# Nanobody substitutions at the strand and helix of a DRBM domain

The surface covered by the binder consisted of an exposed β-strand, a neighbouring α-helix and adjoining loops. It belonged to a DRBM domain-containing protein from the 50 kb inversion clade, and the sequence used may represent a single domain. The binder was a 125-residue nanobody (VHH). All structures and binding outcomes described here were computed, and none was measured experimentally.

Target sequence: MSESCGTAKTSSTQPQTEKGMKKGTARSNLYEICGANHWKTPIFECCKVEGPSHKRMFTFKVIIEIEASRNTIECYGAPRPKKKEAADDAAEGALFYLKHIGCAVKNQ

Starting nanobody: QVQLVESGGGSVQAGGSLRLSCAASGKTFSISTYGWFRQAPGKEREGVAALRTSDGNTYYADSVKGRFTVSLDNAKNTVYLQMNSLKPEDTALYYCAAVTVRITSSGTPVLYPYWGQGTQVTVSA

The predicted pose of the binder on its target:
């Protein structure tokens, strides 16, 4: 049966390099783009948990406020067996959209 | 509600050409952007080319500019990737992608990306 999961991700088990993300992931690239353009930090939310307990699938969305105004977009990712993968999937879709509409990538 | 099926992959020697096809089905009227991505073993998936359906505007990664061309046949809902002057570094699993957009009652764009299963391209020296 479906179950809800947390929207804010935090890691407290080990010293982390700010959020526990690997460099080069879609999430890290999205954070960099938002920072470089002075947009708010993207918000990742787990939207759905489905499947039997030994084959859980997670769906994330990312919410991006593109400018200081009310220009918000939401991007859903595909279901993935791990939360980090599901969050990266949503981030990859958002990056695809942002790059195509001409939002500059200042950090590269 | 969108399904994508790639074809046209295969093996070719360096300097050769291949054309990939991606047939879209389902609610294709809502597709705002088609894209091609690739993933080599042990590497992150990277964007290669994209095409916006509203005006045909295209984007290419620097590594493929001048060699690859993306195009769309609207009548067949099929996007193509023409790959010329192939290099061993182009070896990867190539994925078709599409983004649909829906606008909420509050005016917020909501994006739904869809991915194909991938087609293998292998370029030998």
């Amino acid at each position: 049966m479906s179950e809800s999961c947390g929207t804010a991700k935090t890691s407290s088990t080990q010293p982390q390099t700010e959020k526990g993300m690997k460099k080069g992931t879609a999430r890290s690239n999205l954070y960099e783009i938002c920072g470089a353009n002075h947009w708010k930090t993207p918000i990742f939310e787990c939207c759905k948990v489905e499947g039997p307990s030994h084959k859980r699938m997670f769906t994330f969305k990312v919410i991006i406020e593109i400018e200081a105004s009310r220009n918000t977009i939401e991007c859903y990712g595909a279901p993935r067996p791990k939360k980090k993968e599901a969050a990266d999937d949503a981030a990859e879709g958002a990056l695809f959209y942002l790059k195509h509409i001409g939002c500059a990538v200042k950090n590269q | 509600q969108v399904q994508l099926v790639e074809s046209g992959g295969g093996s070719v020697q360096a300097g050769g050409s291949l054309r990939l096809s991606c047939a879209a089905s389902g609610k294709t009227f809502s597709i705002s952007t088609y894209g091609w991505f690739r993933q080599a073993p042990g590497k992150e998936r990277e964007g290669v080319a994209a095409l916006r359906t509203s005006d045909g505007n295209t984007y290419y990664a620097d590594s493929v500019k001048g060699r690859f061309t993306v195009s769309l046949d609207n009548a067949k809902n099929t996007v193509y990737l023409q790959m010329n002057s192939l290099k061993p570094e182009d070896t990867a699993l190539y994925y078709c992608a599409a983004v649909t957009v829906r606008i909420t009652s509050s005016g917020t764009p909501v994006l739904y990306p869809y991915w194909g299963q991938g087609t293998q391209v292998t370029v030998s020296a």

Residues are numbered sequentially along each chain, without an antibody numbering scheme. Initially, binder residues 108 to 113 of CDR3 ran along the target strand, pairing backbones with Glu74 and Tyr76. On the target helix, Phe96 lay against binder Thr33, Phe37, Ala97 and Val99, while Glu92 formed a salt bridge with binder Arg45. Each design was built on, and compared with, the best design so far.

## CDR2 and CDR3 along the helix and strand

The first design combined L51V and N57Y in CDR2, where neither Leu51 nor Asn57 had a steady contact with the target. The predicted effect was neutral, and the starting design was retained. Val51 remained out of contact, while Tyr57 reached target Gly102, just past the helix. This peripheral contact apparently added little.

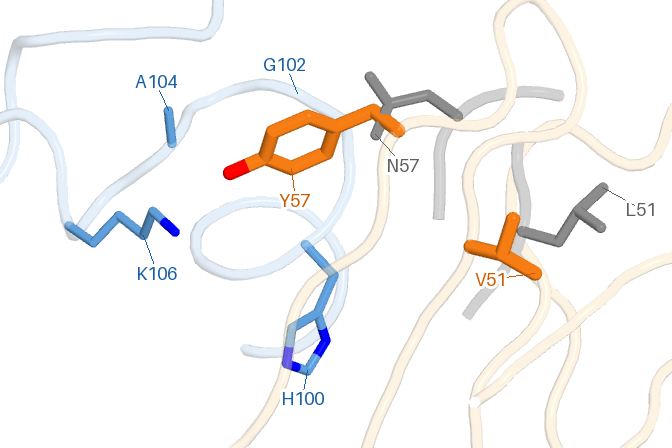
N57Y and L51V near target His100, Gly102, Ala104 and Lys106, with old side chains in gray, new ones in orange and target residues in blue. Only one of the repeated predictions is pictured each time, with dashes for its possible hydrogen bonds; a bond that most other predictions lack is treated as absent in the text.

V101A shortened a CDR3 valine that only grazed target Tyr97. Its predicted effect was negative, and it was set aside. Ala101 made no steady contact, although binder Phe37 gained one with target Glu92. The valine may have supplied a little nonpolar cover or supported the loop.

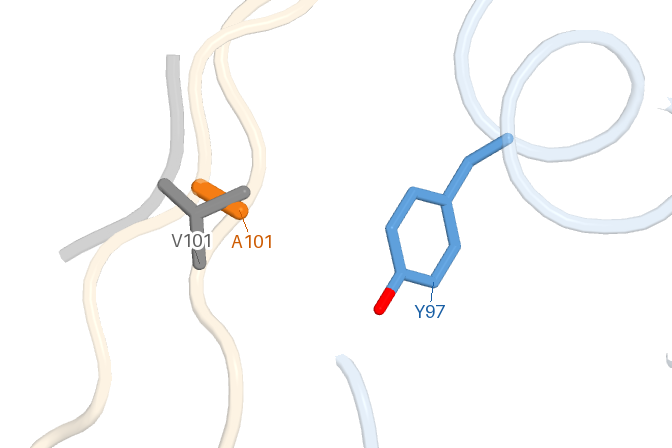
V101A beside target Tyr97.

Binder Pro113 lay between strand and helix, against target Cys75 and Gly93. Replacing it through P113D had a strongly negative predicted effect, with no reliable binding pose. A carboxylate here would probably be partly buried and close to the target's acidic Asp89 and Glu92, both unfavourable circumstances.

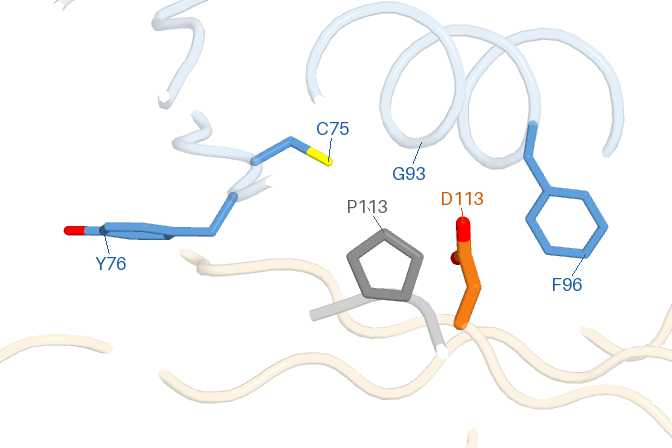
P113D with target Cys75, Tyr76, Gly93 and Phe96.

The next design carried G35Y, V110K and L111K. Binder Gly35 had brushed target Phe96, Val110 had rested on Glu74 and Tyr76, and Leu111 had contacted Cys75 and Tyr97 while bonding to the strand's backbone. The predicted effect was again strongly negative, and the complex could not be modelled with confidence. A charge at the nonpolar Leu111 site or crowding by Tyr35 could have been responsible, but the substitutions were not separated.

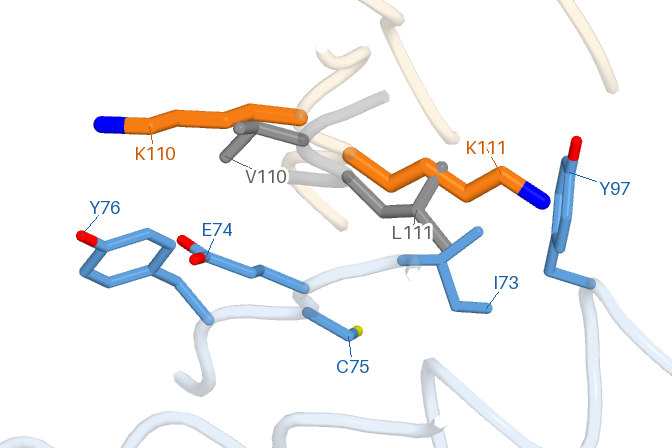
L111K and V110K, laid onto the earlier design's pose, with target Ile73 to Tyr76 and Tyr97.

P113I returned to the proline that touched target Cys75 and Gly93. Here the predicted effect was positive, and this became the best design so far. Ile113 packed against target Gly77 and Gly93 and formed a backbone hydrogen bond with Tyr76. Elsewhere, binder Arg45 gained a salt bridge to Asp89, Phe37 met Glu92 and Ala50 met Phe96. Unlike proline, isoleucine has a backbone NH, which probably extended the strand pairing. Aspartate has that NH too, so the nonpolar side chain also appeared to matter.

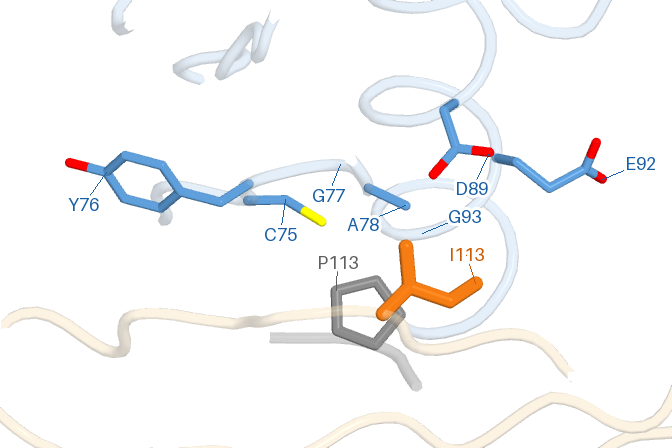
P113I among target Cys75 to Ala78, Asp89, Glu92 and Gly93.

Y112E replaced the adjacent binder tyrosine, which lay against target Tyr76. The predicted effect was negative, leaving the P113I design in place. Glu112 still touched Tyr76, but presumably offered the ring a poorer packing surface than another aromatic residue had.

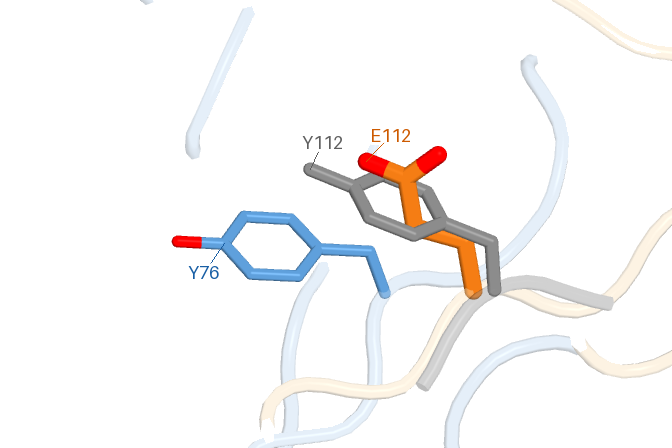
Y112E against target Tyr76.

## CDR1 and the region around Tyr97

T33L was then paired with Y112E. In the best design so far, binder Thr33 touched target Phe96 and His100, and Tyr112 still touched Tyr76. Together they had a strongly positive predicted effect, and both were carried forward. Leu33 kept the threonine's contacts and reached Ile101, while Glu112 stayed on Tyr76. Binder Arg52 also met Ile101, and Tyr59 packed and hydrogen-bonded with target Lys99. Since Y112E alone had been unfavourable, the gain most likely came from leucine, whose longer nonpolar side chain suited this hydrophobic patch of helix.

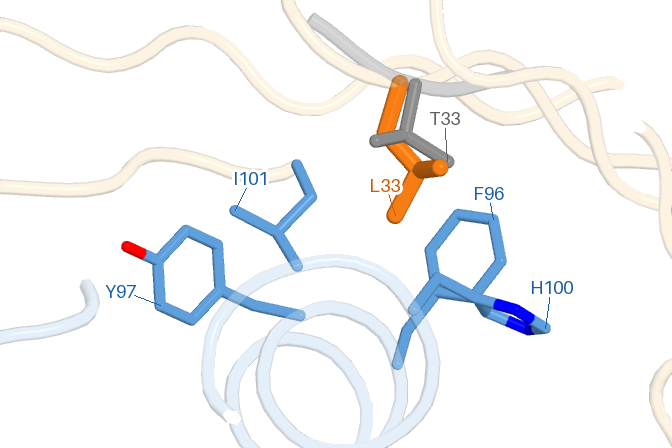
T33L facing target Phe96, Tyr97, His100 and Ile101.

S32A removed the hydroxyl from a binder serine at the fringe of target Ile101. The predicted effect proved strongly negative, so serine was kept. Ala32 touched Ile101 just as lightly, but binder Tyr59 left Lys99 and bonded to the backbone of His100 instead. The local contacts did not explain so large a loss.

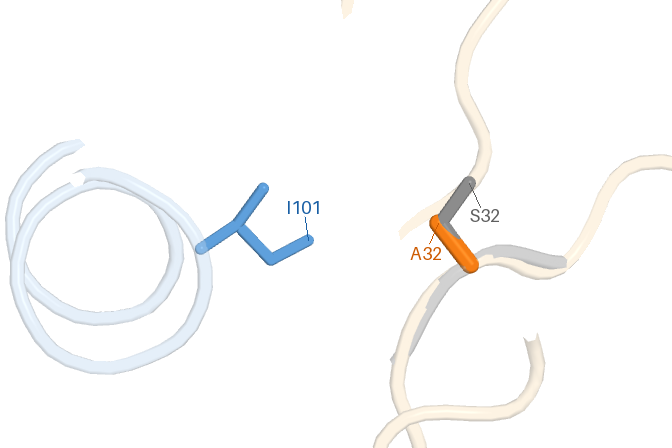
S32A near target Ile101, with the old binder laid onto the new pose.

I31T, V101A and P109L were introduced together. Binder Ile31 had no steady contact, Val101 now packed against target Tyr97, and Pro109 lay on Ile73 and bonded to the backbone of Glu74. A positive predicted effect made this the best design so far, with all three retained. Thr31 stayed clear of the target and Ala101 only skimmed Tyr97. Leu109 kept the proline's contacts, reached Tyr97 and added a backbone hydrogen bond with Thr72. Binder Leu33 also gained Tyr97, and Thr108 regained Thr72 and Glu74. Replacing another proline along the strand was a plausible source of the gain, especially as V101A had been unfavourable earlier, but P109L was never examined alone.

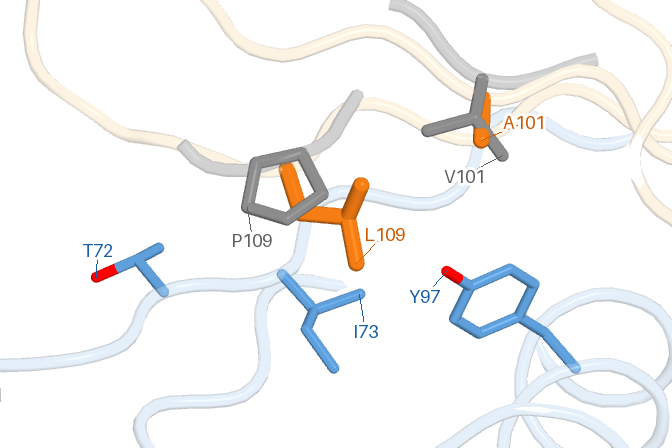
P109L and V101A with target Thr72, Ile73 and Tyr97.

S32L enlarged the serine, which by then lightly touched target Tyr97 and Ile101. The predicted effect was negligible, and the substitution was not adopted. Leu32 packed against both residues, but binder Leu33 lost Tyr97, suggesting that one contact had been traded for another.

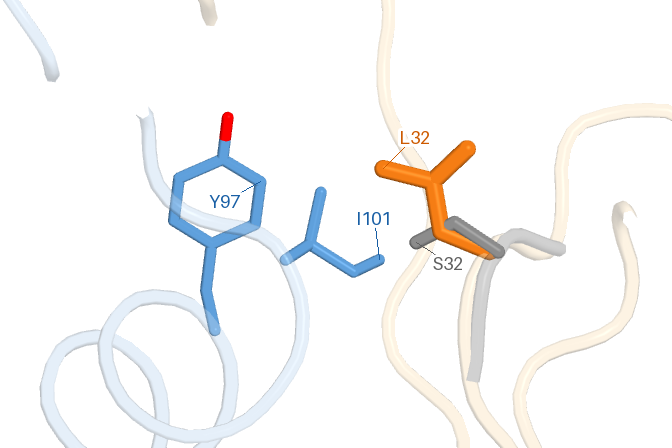
S32L beside target Tyr97 and Ile101.

## The helix face and the adjoining strand

Another design combined A50Y, Y59L and V99Y. Binder Ala50 had touched target Phe96 and His100, Tyr59 had engaged Lys99 and His100, and Val99 had rested on Phe96. The combination was dropped after a strongly negative predicted effect. Tyr50 kept only Phe96, Leu59 kept only His100, and Tyr99 merely grazed Gly93. Also lost were the binder-to-target contacts of Leu33 with Tyr97, Arg45 with Glu92 and Arg52 with His100. The new rings may have crowded the helix, and leucine could not replace the tyrosine's hydrogen bond.

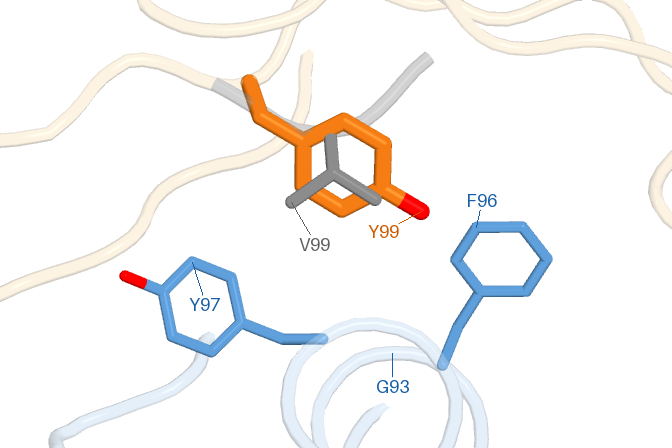
V99Y with target Gly93, Phe96 and Tyr97.

V99H, L109I and I113L altered the binder's contacts with target Phe96, with Ile73 and Tyr97, and with Gly77 and Gly93, respectively. Their joint predicted effect was strongly negative, and none was kept. His99 bonded to the backbone of Gly93 and packed against Gly93, Phe96 and Tyr97. Ile109 and Leu113 preserved the strand pairing, but the former exchanged Tyr97 for Asn71 and the latter lost Gly77. Binder Leu33 also lost Tyr97. A partly buried polar histidine or altered side-chain branching may have spoiled the fit.

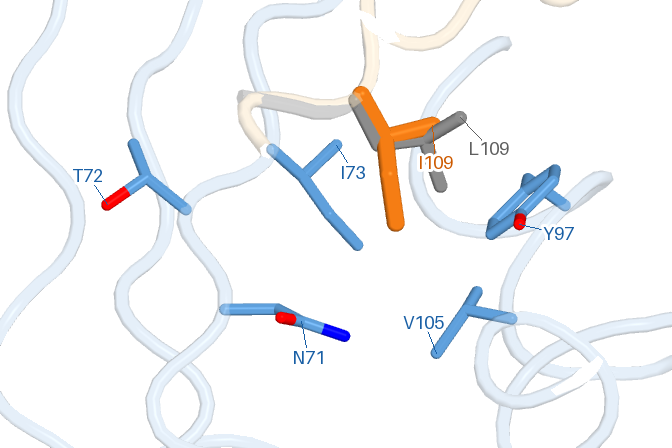
L109I near target Asn71, Thr72, Ile73, Tyr97 and Val105.

L33Y was combined with R52E. Binder Leu33 had spanned target Phe96, Tyr97, His100 and Ile101, while Arg52 had bonded to the backbone of His100 and touched Ile101. In the prediction the effect was strongly negative, and both were discarded. Tyr33 retained only Tyr97, and Glu52 made no steady contact. Binder Ile113 and Trp115 gained contacts at the helix's acidic end, but Arg45 lost its bridge to Glu92 and Ala50 lost His100. Tyrosine may have been too bulky, and glutamate could not donate a hydrogen bond as arginine had.

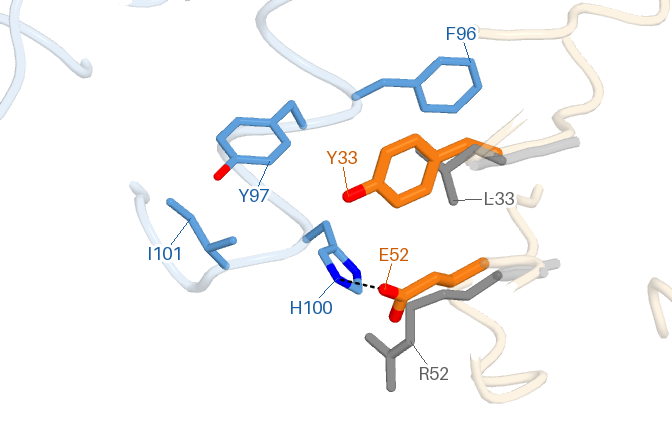
L33Y and R52E with target Phe96, Tyr97, His100 and Ile101.

## The groove between strand and helix

Binder Leu111 sat among target Ile73, Cys75 and Tyr97, with its backbone bonded to Glu74 and Tyr76. L111F alone had a strongly negative predicted effect, so leucine stayed. Phe111 kept all these contacts, but binder Leu33 and Leu109 both lost Tyr97. The larger ring probably disturbed the packing around that tyrosine.

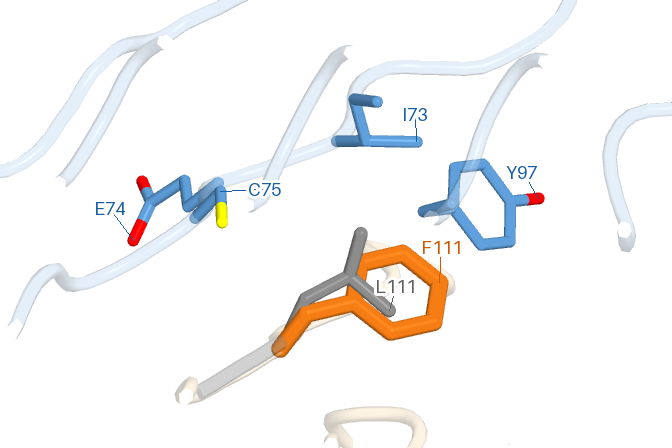
L111F among target Ile73, Glu74, Cys75 and Tyr97.

L33V, L111F and I113P together changed the leucine on the Phe96 patch, the leucine in the groove and the isoleucine bonded to target Tyr76. The predicted effect was strongly negative, and no dependable pose emerged. Consistent with earlier designs, this combination shortened residue 33, enlarged residue 111 and removed the backbone NH at 113, although their shares of the loss were unknown.

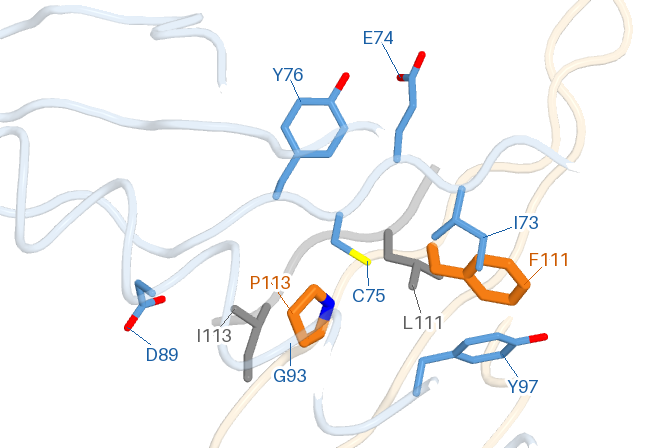
L111F and I113P with target Ile73 to Tyr76, Asp89, Gly93 and Tyr97.

Y59F, L111W and E112F replaced the tyrosine bonded to target Lys99, the leucine on Ile73, Cys75 and Tyr97, and the glutamate on Tyr76. A strongly negative predicted effect left the best design so far unchanged. Phe59, lacking the hydroxyl, kept only His100. Trp111 hydrogen-bonded to Tyr97 and packed against it and Ile101, while its backbone paired with Thr72 and Glu74 instead of Glu74 and Tyr76. Phe112 only brushed Glu74, binder Thr108 left the strand, and Leu33 lost Tyr97. The bulky indole may have pushed CDR3 out of register.

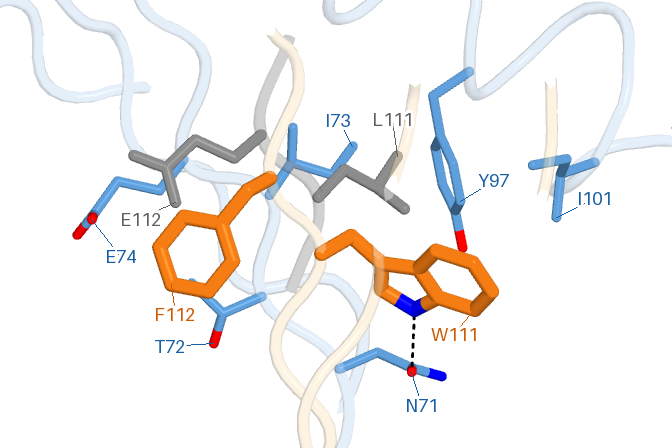
L111W and E112F with target Asn71 to Glu74, Tyr97 and Ile101, the old binder being laid onto the new pose.

## The complete interface

The best design overall carried I31T, T33L, V101A, P109L, Y112E and P113I. It was predicted to bind far better than the starting nanobody, with a confidently modelled interface.

Final nanobody: QVQLVESGGGSVQAGGSLRLSCAASGKTFSTSLYGWFRQAPGKEREGVAALRTSDGNTYYADSVKGRFTVSLDNAKNTVYLQMNSLKPEDTALYYCAAVTARITSSGTLVLEIYWGQGTQVTVSA

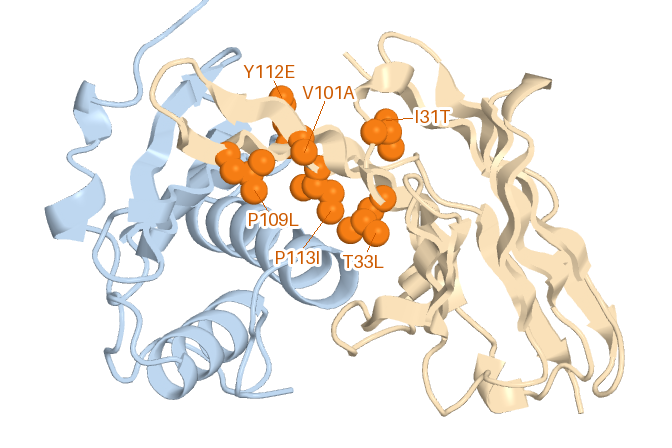
The final complex, with the target in pale blue, the binder in pale orange and side chains that differ from the start as orange spheres.

Along the target strand, the predictions favoured backbone pairing from Thr72 to Tyr76, supported by aliphatic binder side chains: leucine at 109 and 111 and isoleucine at 113. Proline at 113, and perhaps at 109, appeared to limit that pairing. Aspartate at 113 and phenylalanine at 111 were strongly disfavoured, as were combinations placing lysine or tryptophan at 111. Against target Tyr76, tyrosine at 112 was preferred in the direct comparison, even though glutamate was carried into the final design.

On the helix, the predictions favoured leucine at binder position 33 to cover Phe96, Tyr97, His100 and Ile101, with compact Ala50 and Val99 nearby. The best design also retained hydrogen-bond donors around this patch, with Arg52 at the backbone of target His100, Tyr59 at Lys99 and Arg45 at the acidic Asp89 and Glu92, although these were not assessed individually. Alanine at 32 was disfavoured, as were combinations that added bulk at 33, 50 or 99. Overall, the predictions favoured a well-paired strand and medium-sized nonpolar side chains sharing the surface around target Phe96 and Tyr97.